# Fitting a minibinder to a tetratricopeptide repeat surface

The site on this tetratricopeptide repeat protein from Streptomyces globisporus poses a problem of mixed chemistry. Its helices present methionine, valine and leucine among charged and polar side chains. A binder has to cover the greasy surfaces while offering partners to the polar groups it takes out of water.

Target sequence: NTLHSLGDYEEARRMKEDVLARRRRILGEEHPHTLQSCQSLANTLHSLGDYEEARRMKEDVLARRRRILGEEHPETILTMHSLAATLYEIRDPQALELVREAYRRCRRVLGEKHPDTATVAKSLSVALKAMGRTYEAQQLSGKKPQKTKRRSGRKRR

Starting minibinder, 89 residues: MSVVEVAERARELARNGASAEALRALIRESGIDKEDVIALAGQSEEDLELFKKLARAAAEEGLLTEEEAERFIRYNESDYRDNRLSFFA

In silico complex, binder last:
């Protein structure tokens, strides 16, 4: 079992806080391993419902990754997506635009068929439906394989 | 040796089939402490396997308890994987 089972989020939080403090001291605030810790802890906080603290941590990680890795780096894009998920939970209207931009970048950098692109597309669909833009959300879903394997890229005629 | 230097030396040893004794010697010779070991983070699947061995070597050298080593191993895997997953879906 992992520390991420439902009953273990509080234990995970304590452990991640401890490791983050150590990485900050030993490696510095902007070391990739420290940022990895920040993101990991922020995701645990999100799961516990501590959305405002998760948001603040994810904003900080995103700002640093943008500067260090660049706007198009996969880690930067995934951080944008992660932040959008937290913004969505607190009903911040910027969630939609952030996940839309993450989707555009995922498609460009990773390609339309990449699993991460599919995950971000699903998130964008969720955000669009919440804003009453169901038609646009359906275009994202309806363009995916209607499930069956047989649609294997060919339309029946 | 800094924690970064230890990690790089461990990776070098791993390319040559890092024996448990080689990793234990690295721990003894490096001068790192428990906090340094705990600060290591896996950046790849290969790192996860290597740092598992290193944590066990640290436990054999008395730097960590067995329980501390197992907690580090579990944390390191969780930390790595949480940076790759989305919460929207």
């Amino acid at each position: 079992n992992t520390l991420h089972s439902l009953g273990d989020y509080e234990e995970a939080r304590r452990m991640k806080e401890d490791v983050l403090a150590r990485r900050r001291r030993i490696l510095g605030e902007e070391h990739p391993h420290t940022l990895q810790s920040c993101q990991s802890l922020a995701n645990t906080l999100h799961s516990l419902g501590d959305y405002e603290e998760a948001r603040r941590m994810k904003e900080d990680v995103l700002a640093r990754r943008r500067r260090i890795l660049g706007e198009e780096h996969p880690e930067t894009i995934l951080t944008m997506h992660s932040l959008a998920a937290t913004l969505y939970e607190i009903r911040d209207p910027q969630a939609l635009e952030l996940v839309r931009e993450a989707y555009r970048r995922c498609r460009r950098v990773l390609g339309e068929k990449h699993p991460d692109t599919a995950t971000v597309a699903k998130s964008l669909s969720v955000a669009l439906k919440a804003m009453g833009r169901t038609y646009e959300a359906q275009q994202l879903s309806g363009k995916k394989p209607q499930k069956t394997k047989r649609r294997s890229g060919r339309k029946r005629r | 040796m800094s924690v970064v230097e230890v990690a790089e030396r461990a990776r070098e040893l791993a390319r040559n089939g890092a024996s448990a004794e080689a990793l234990r010697a690295l721990i003894r010779e490096s001068g790192i402490d428990k906090e340094d070991v705990i600060a290591l983070a896996g950046q790849s699947e290969e790192d996860l396997e290597l740092f598992k061995k290193l944590a066990r070597a640290a436990a054999e050298e008395g730097l960590l308890t067995e329980e501390e080593a197992e907690r580090f191993i579990r944390y390191n895997e969780s930390d790595y994987r949480d940076n790759r997953l989305s919460f929207f879906a």

All structures and binding changes here are computed predictions, not measurements. Mutations are always in the binder, and each candidate is compared with the parent sequence, the best design so far.

## Q43D, Y75F, F88Y

This candidate is expected to be a weaker binder. D43 keeps target H33 but loses the hydrogen bond to target Q36. F75, in helix 5, still covers target M15, K16 and V19, but lacks the hydroxyl that bonded to target S37. Binder Y88 trades a broad, mostly nonpolar patch for target K122.

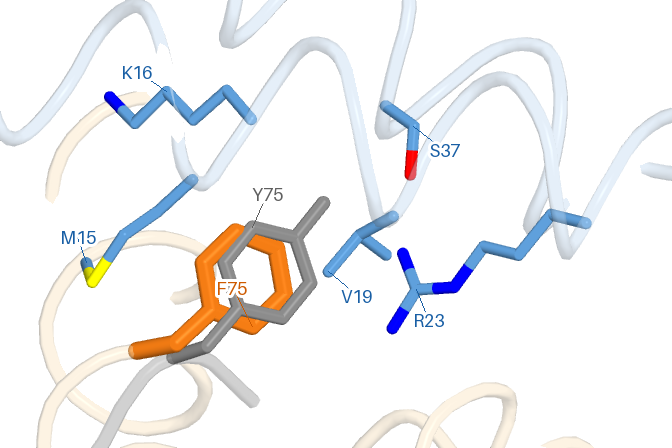
Y75F beside target M15, K16, V19, R23 and S37, with the old side chain gray, the new one orange and target residues blue. In every panel, a dashed line is a polar contact in that particular model; the text follows the consensus of the predictions, so the two can differ.

## R71L, F88Y

Again, a weaker binder is expected. Leucine preserves the contact from helix 5 to target M15, but binder Y88 only grazes the target, and binder N83 lets go of target Q36. The lost burial of the loop's aromatic ring may contribute.

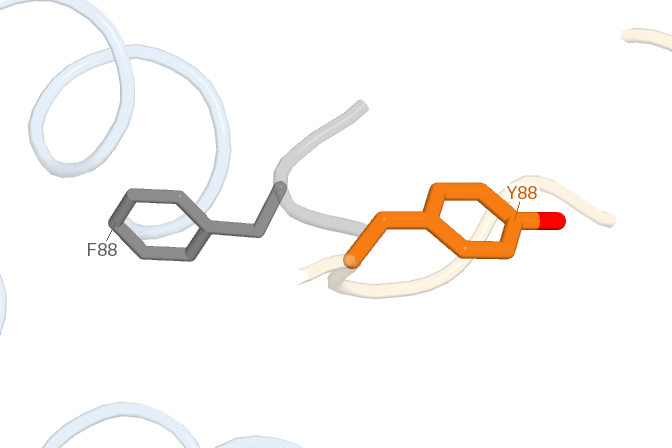
F88Y, with the old binder laid onto the new pose and no target residue close enough to draw.

## A41V, G42S, R71L

The result is expected to be a weaker binder. In the parent, loop residue A41 touches target H33 and the G42 backbone bonds to target Q36. Larger residues might strain this loop, but the candidate cannot be placed reliably, so contacts offer no explanation.

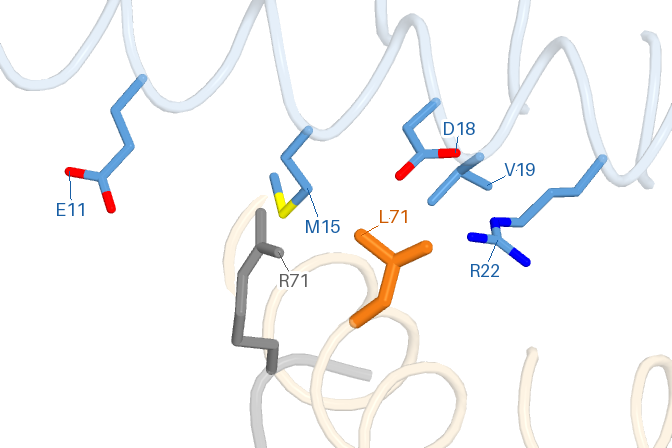
R71L with target E11, M15, D18, V19 and R22.

## A39L, Q43D, Y75F

This combination is expected to be a stronger binder and becomes the parent sequence. In helix 3, L39 exchanges a backbone bond to target R23 for nonpolar contact with target V19. Binder I38 also moves onto that valine, which F75 still covers, while binder D36 takes over from E35 in a salt bridge with target R22. D43 rests against target H33 without its former hydrogen bonds.

Q43D and Y75F also appeared in the first candidate, which had F88Y in place of A39L. Better burial of target V19 is a plausible reason for the difference, though A39L is not tested alone.

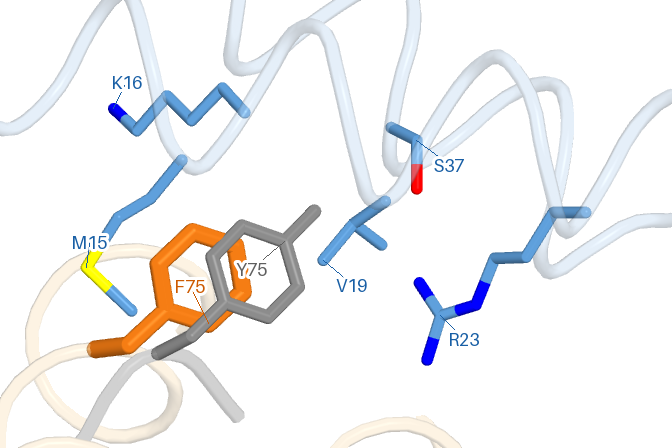
Y75F with target M15, K16, V19, R23 and S37.

## L39D, F75V, F87E

A far weaker binder is expected, and its placement is too uncertain to read contacts from. Aspartate replaces a leucine that covered target V19, valine shrinks the ring over target M15, and glutamate replaces a ring beside target N43 and H46. Lost hydrophobic surface is a likely cause.

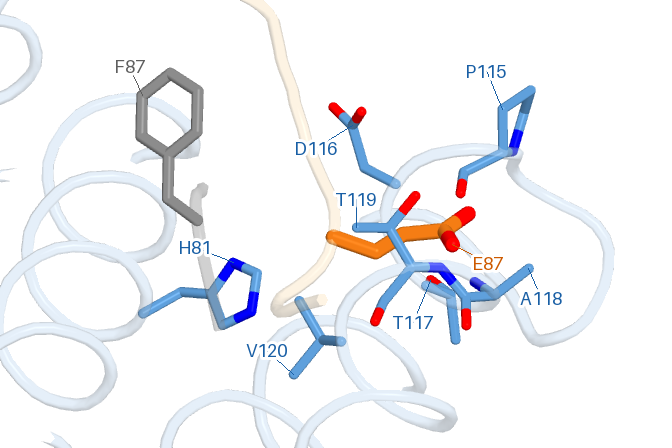
F87E laid onto the earlier design's pose, with target H81, P115, D116, T117, A118, T119 and V120.

## E35Q, D43Q

The pair is expected to give a weaker binder. Q35 hydrogen-bonds to target R22, and Q43 switches from target H33 to Q36. These bonds may not repay the losses elsewhere: binder D36's salt bridge, L39 on target V19, and binder R71 on target M15.

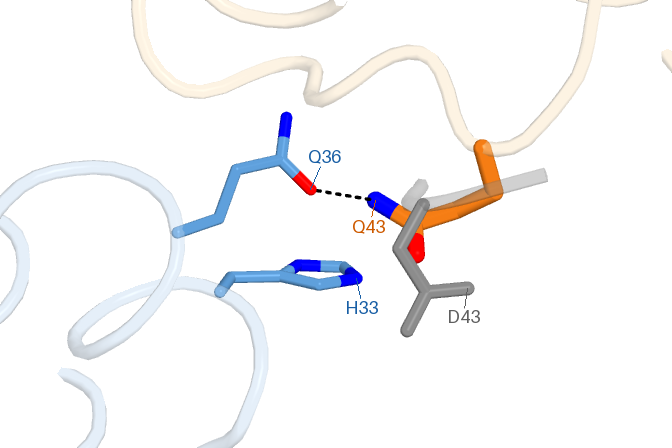
D43Q with target H33 and Q36.

## I38V, R71E, D82E

This candidate is expected to be a comparable binder, and the parent stays. V38 and E71 only brush the nonpolar patch their predecessors touched. E82 preserves the salt bridge with target K16 and reaches target T44. Either the changes are individually mild or they offset one another.

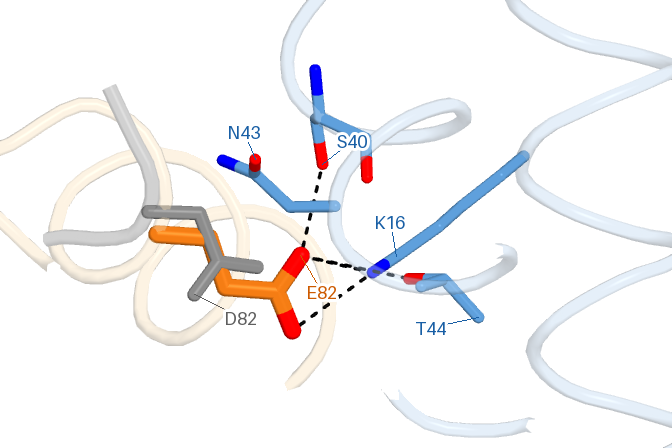
D82E with target K16, S40, N43 and T44.

## R71A, F75H, N83H

These mutations are expected to make a far weaker binder. A71 falls away from target M15. H75 retains phenylalanine's neighbors but puts a polar ring against them, and H83 loses the hydrogen bond to the backbone of target Q36. The chemical match probably worsens even where contact persists.

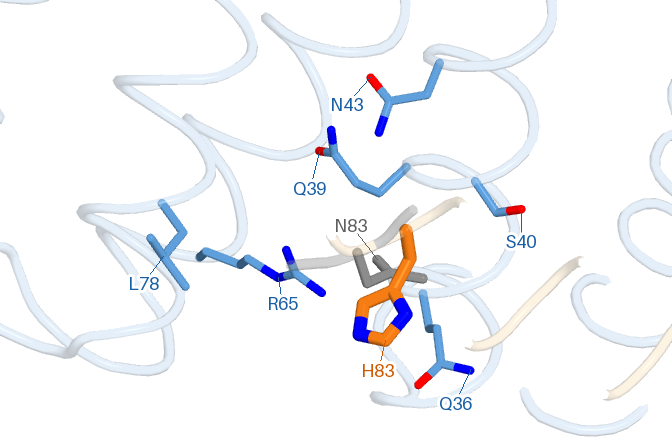
N83H with target Q36, Q39, S40, N43, R65 and L78.

## E35A, F75L, F87M

Here too the candidate is expected to be a far weaker binder. A35 loses a backbone bond to target R22, L75 no longer reaches target V19, and M87 leaves target N43 and H46 for K122. Leucine may be too small to span the patch that phenylalanine covers.

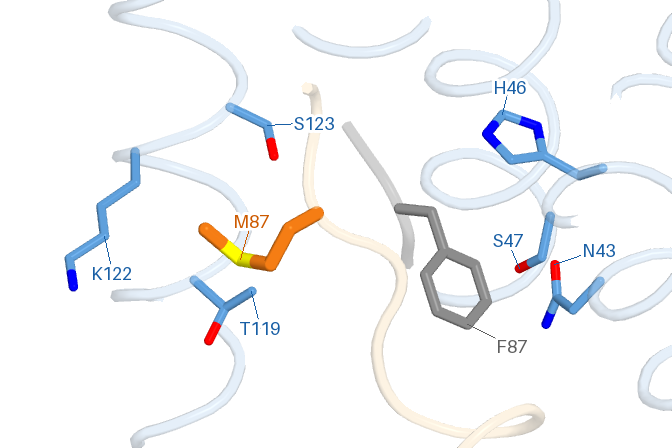
F87M with target N43, H46, S47, T119, K122 and S123.

## R71W, D82Y, F87T

The expectation is a far weaker binder. W71 leaves target M15 for L3 and E11, and T87 makes no lasting contact. Y82 bonds to target S47 but cannot form aspartate's salt bridge with target K16. Binder D79 picks up that lysine, apparently without making up for the losses.

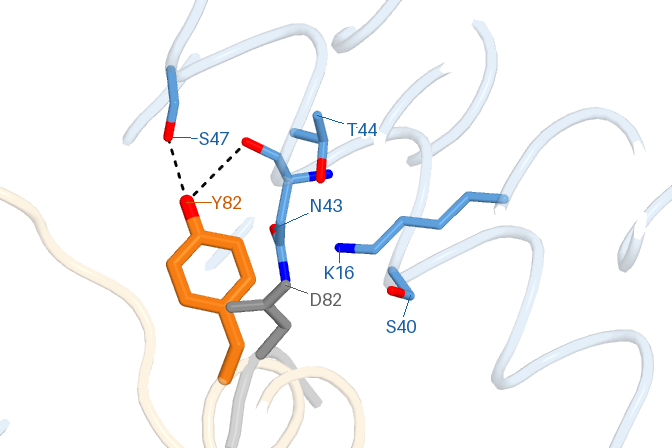
D82Y with target K16, S40, N43, T44 and S47.

## E35V, I38M, N83K

This variant is expected to be a far weaker binder. V35 and M38 both touch target V19, while K83 abandons target Q36 and Q39 for a salt bridge with target E75. The binder settles differently, and F75 loses target K16 and V19. The new contacts seem to come at the expense of helix 5's fit.

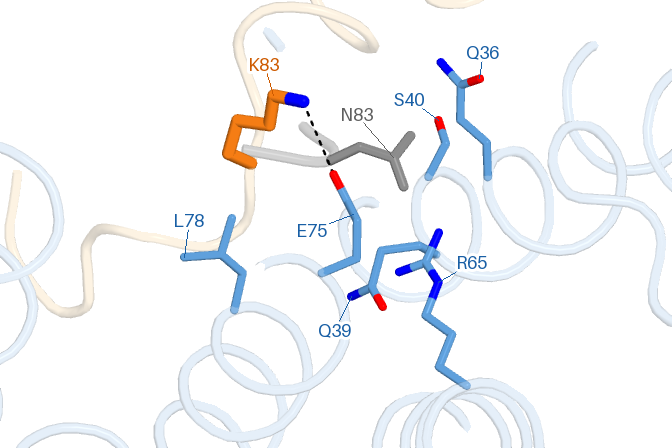
N83K with target Q36, Q39, S40, R65, E75 and L78.

## N83D, R84W, F88Q

A weaker binder is expected. W84 makes much fuller contact than arginine did, including target L78, H81 and V120. However, the binder repositions, D83 loses target Q36 and Q39, and Q88 exchanges extensive packing for a backbone bond to target Y88. Any benefit from tryptophan appears outweighed.

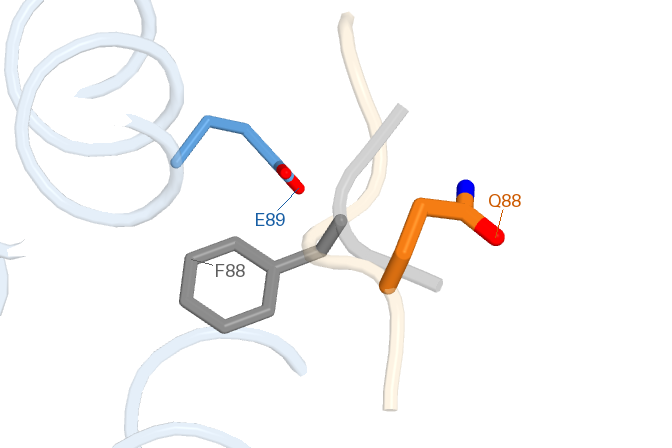
F88Q, with the old binder laid onto the new pose, beside target E89.

## I38F, A41Q

Together these are expected to yield a far weaker binder. Q41 gains a hydrogen bond to target R23, but F38 scarcely meets target V19. Binder L39 also loses that valine, and binder D36 its salt bridge. The larger side chains may unseat helix 3.

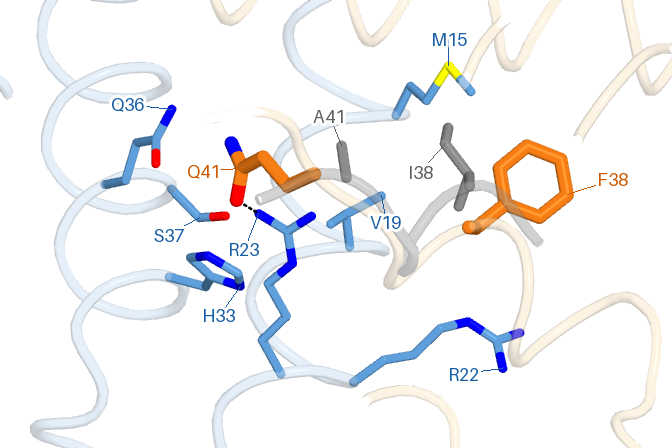
A41Q and I38F with target M15, V19, R22, R23, H33, Q36 and S37.

## D43N, D79S, F88M

This set is expected to produce a weaker binder. Binder N43 moves from target H33 to Q36. S79 drops aspartate's hydrogen bonds to target Q36 and S40, probably for lack of reach, and M88 fails to hold phenylalanine's patch. Both polar and nonpolar contacts suffer.

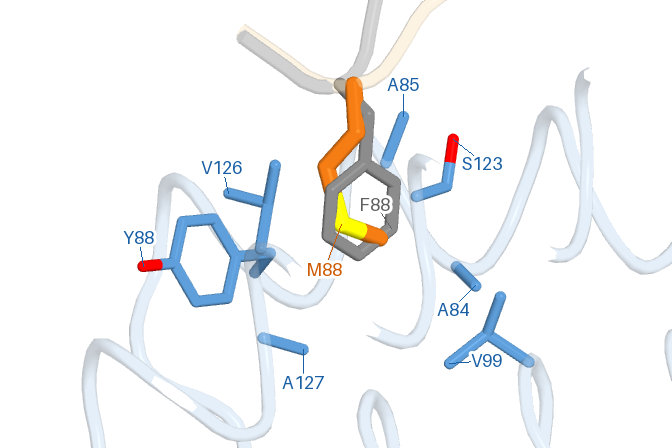
F88M with target A84, A85, Y88, V99, S123, V126 and A127.

## E35I, D43E, F75Y

The candidate is expected to be a far weaker binder. E43 gains a salt bridge with target R23 and a hydrogen bond to target H33. Yet I35 loses the backbone bond to target R22, Y75 slips off target M15, and binder I38 leaves target V19. Added polar bonds seem a poor trade for that nonpolar coverage.

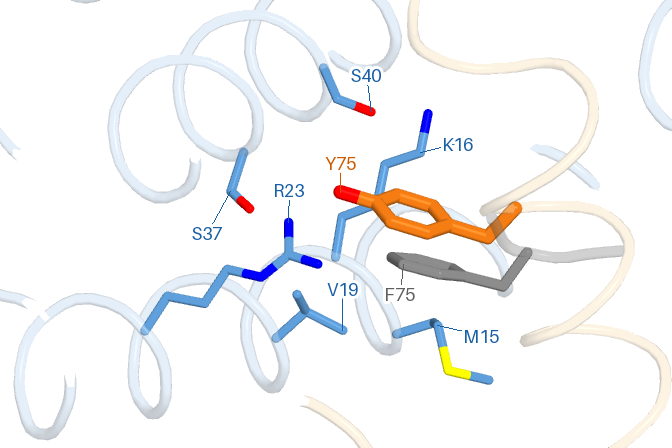
F75Y with target M15, K16, V19, R23, S37 and S40.

## F87Y, F88Y

This double mutant is expected to be a stronger binder and is carried forward. Y87 has no persistent target contact. Binder Y88 leaves most of phenylalanine's patch, lying against target L78 and H81 and hydrogen-bonding to target N43. Binder N83 gains a bond to target R65, and the binder's S86 backbone one to target D116.

The tail seems to find a better arrangement. F88Y also appeared in weaker candidates built on the starting design, so its effect may depend on context, and neither tyrosine can take sole credit.

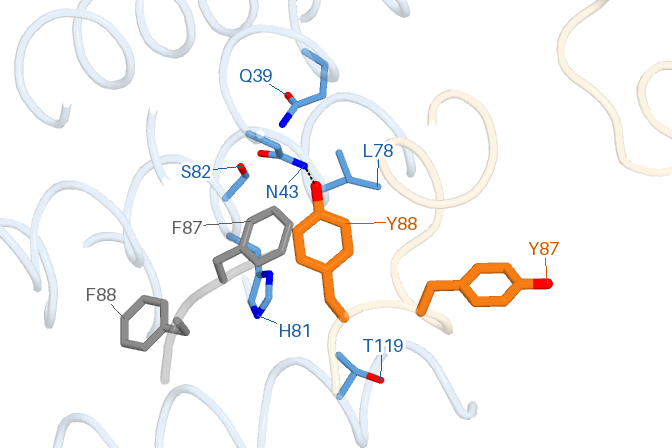
F88Y and F87Y, with the old binder laid onto the new pose, beside target Q39, N43, L78, H81, S82 and T119.

## The resulting design

The best design carries A39L, Q43D, Y75F, F87Y and F88Y. It is expected to be a far stronger binder than the start, and its interface is predicted with confidence.

Final sequence: MSVVEVAERARELARNGASAEALRALIRESGIDKEDVILLAGDSEEDLELFKKLARAAAEEGLLTEEEAERFIRFNESDYRDNRLSYYA

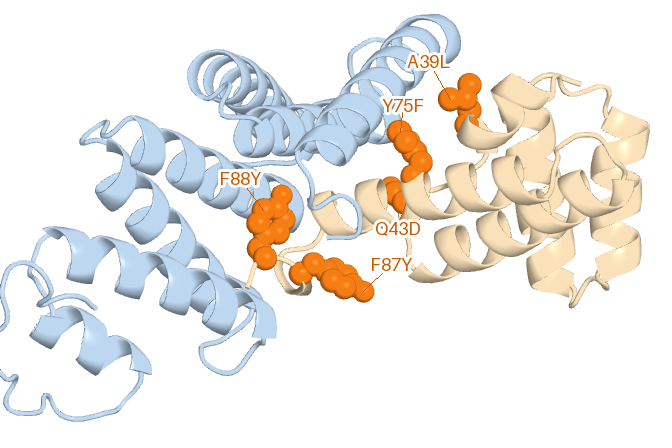
The whole final complex, with the target pale blue, the binder pale orange and side chains that differ from the start as orange spheres.

## What this target wants

The predictions favor nonpolar cover over target M15 and V19, supplied by binder I38, L39, F72, F75 and the stalk of R71. Phenylalanine appears to suit position 75, and a modest branched side chain position 38.

Beside that patch, they favor acids facing the target's basic residues: binder D36 with target R22, D79 with R23, and D82, or perhaps glutamate, with K16. The small neutral amide of binder N83 bonds to target R65 and the backbone of target Q36. In the tail, binder L85 and Y88 cover target L78 and H81, with the tyrosine also bonding to target N43.

The predictions disfavor candidates that shrink or add polarity to position 75, enlarge position 38, replace binder E35 or N83, or strip the acid from 79 or 82. Each of these changes came with other mutations, so the individual preferences remain inferences. Above all, avoid buying a new polar bond by uncovering target M15 and V19.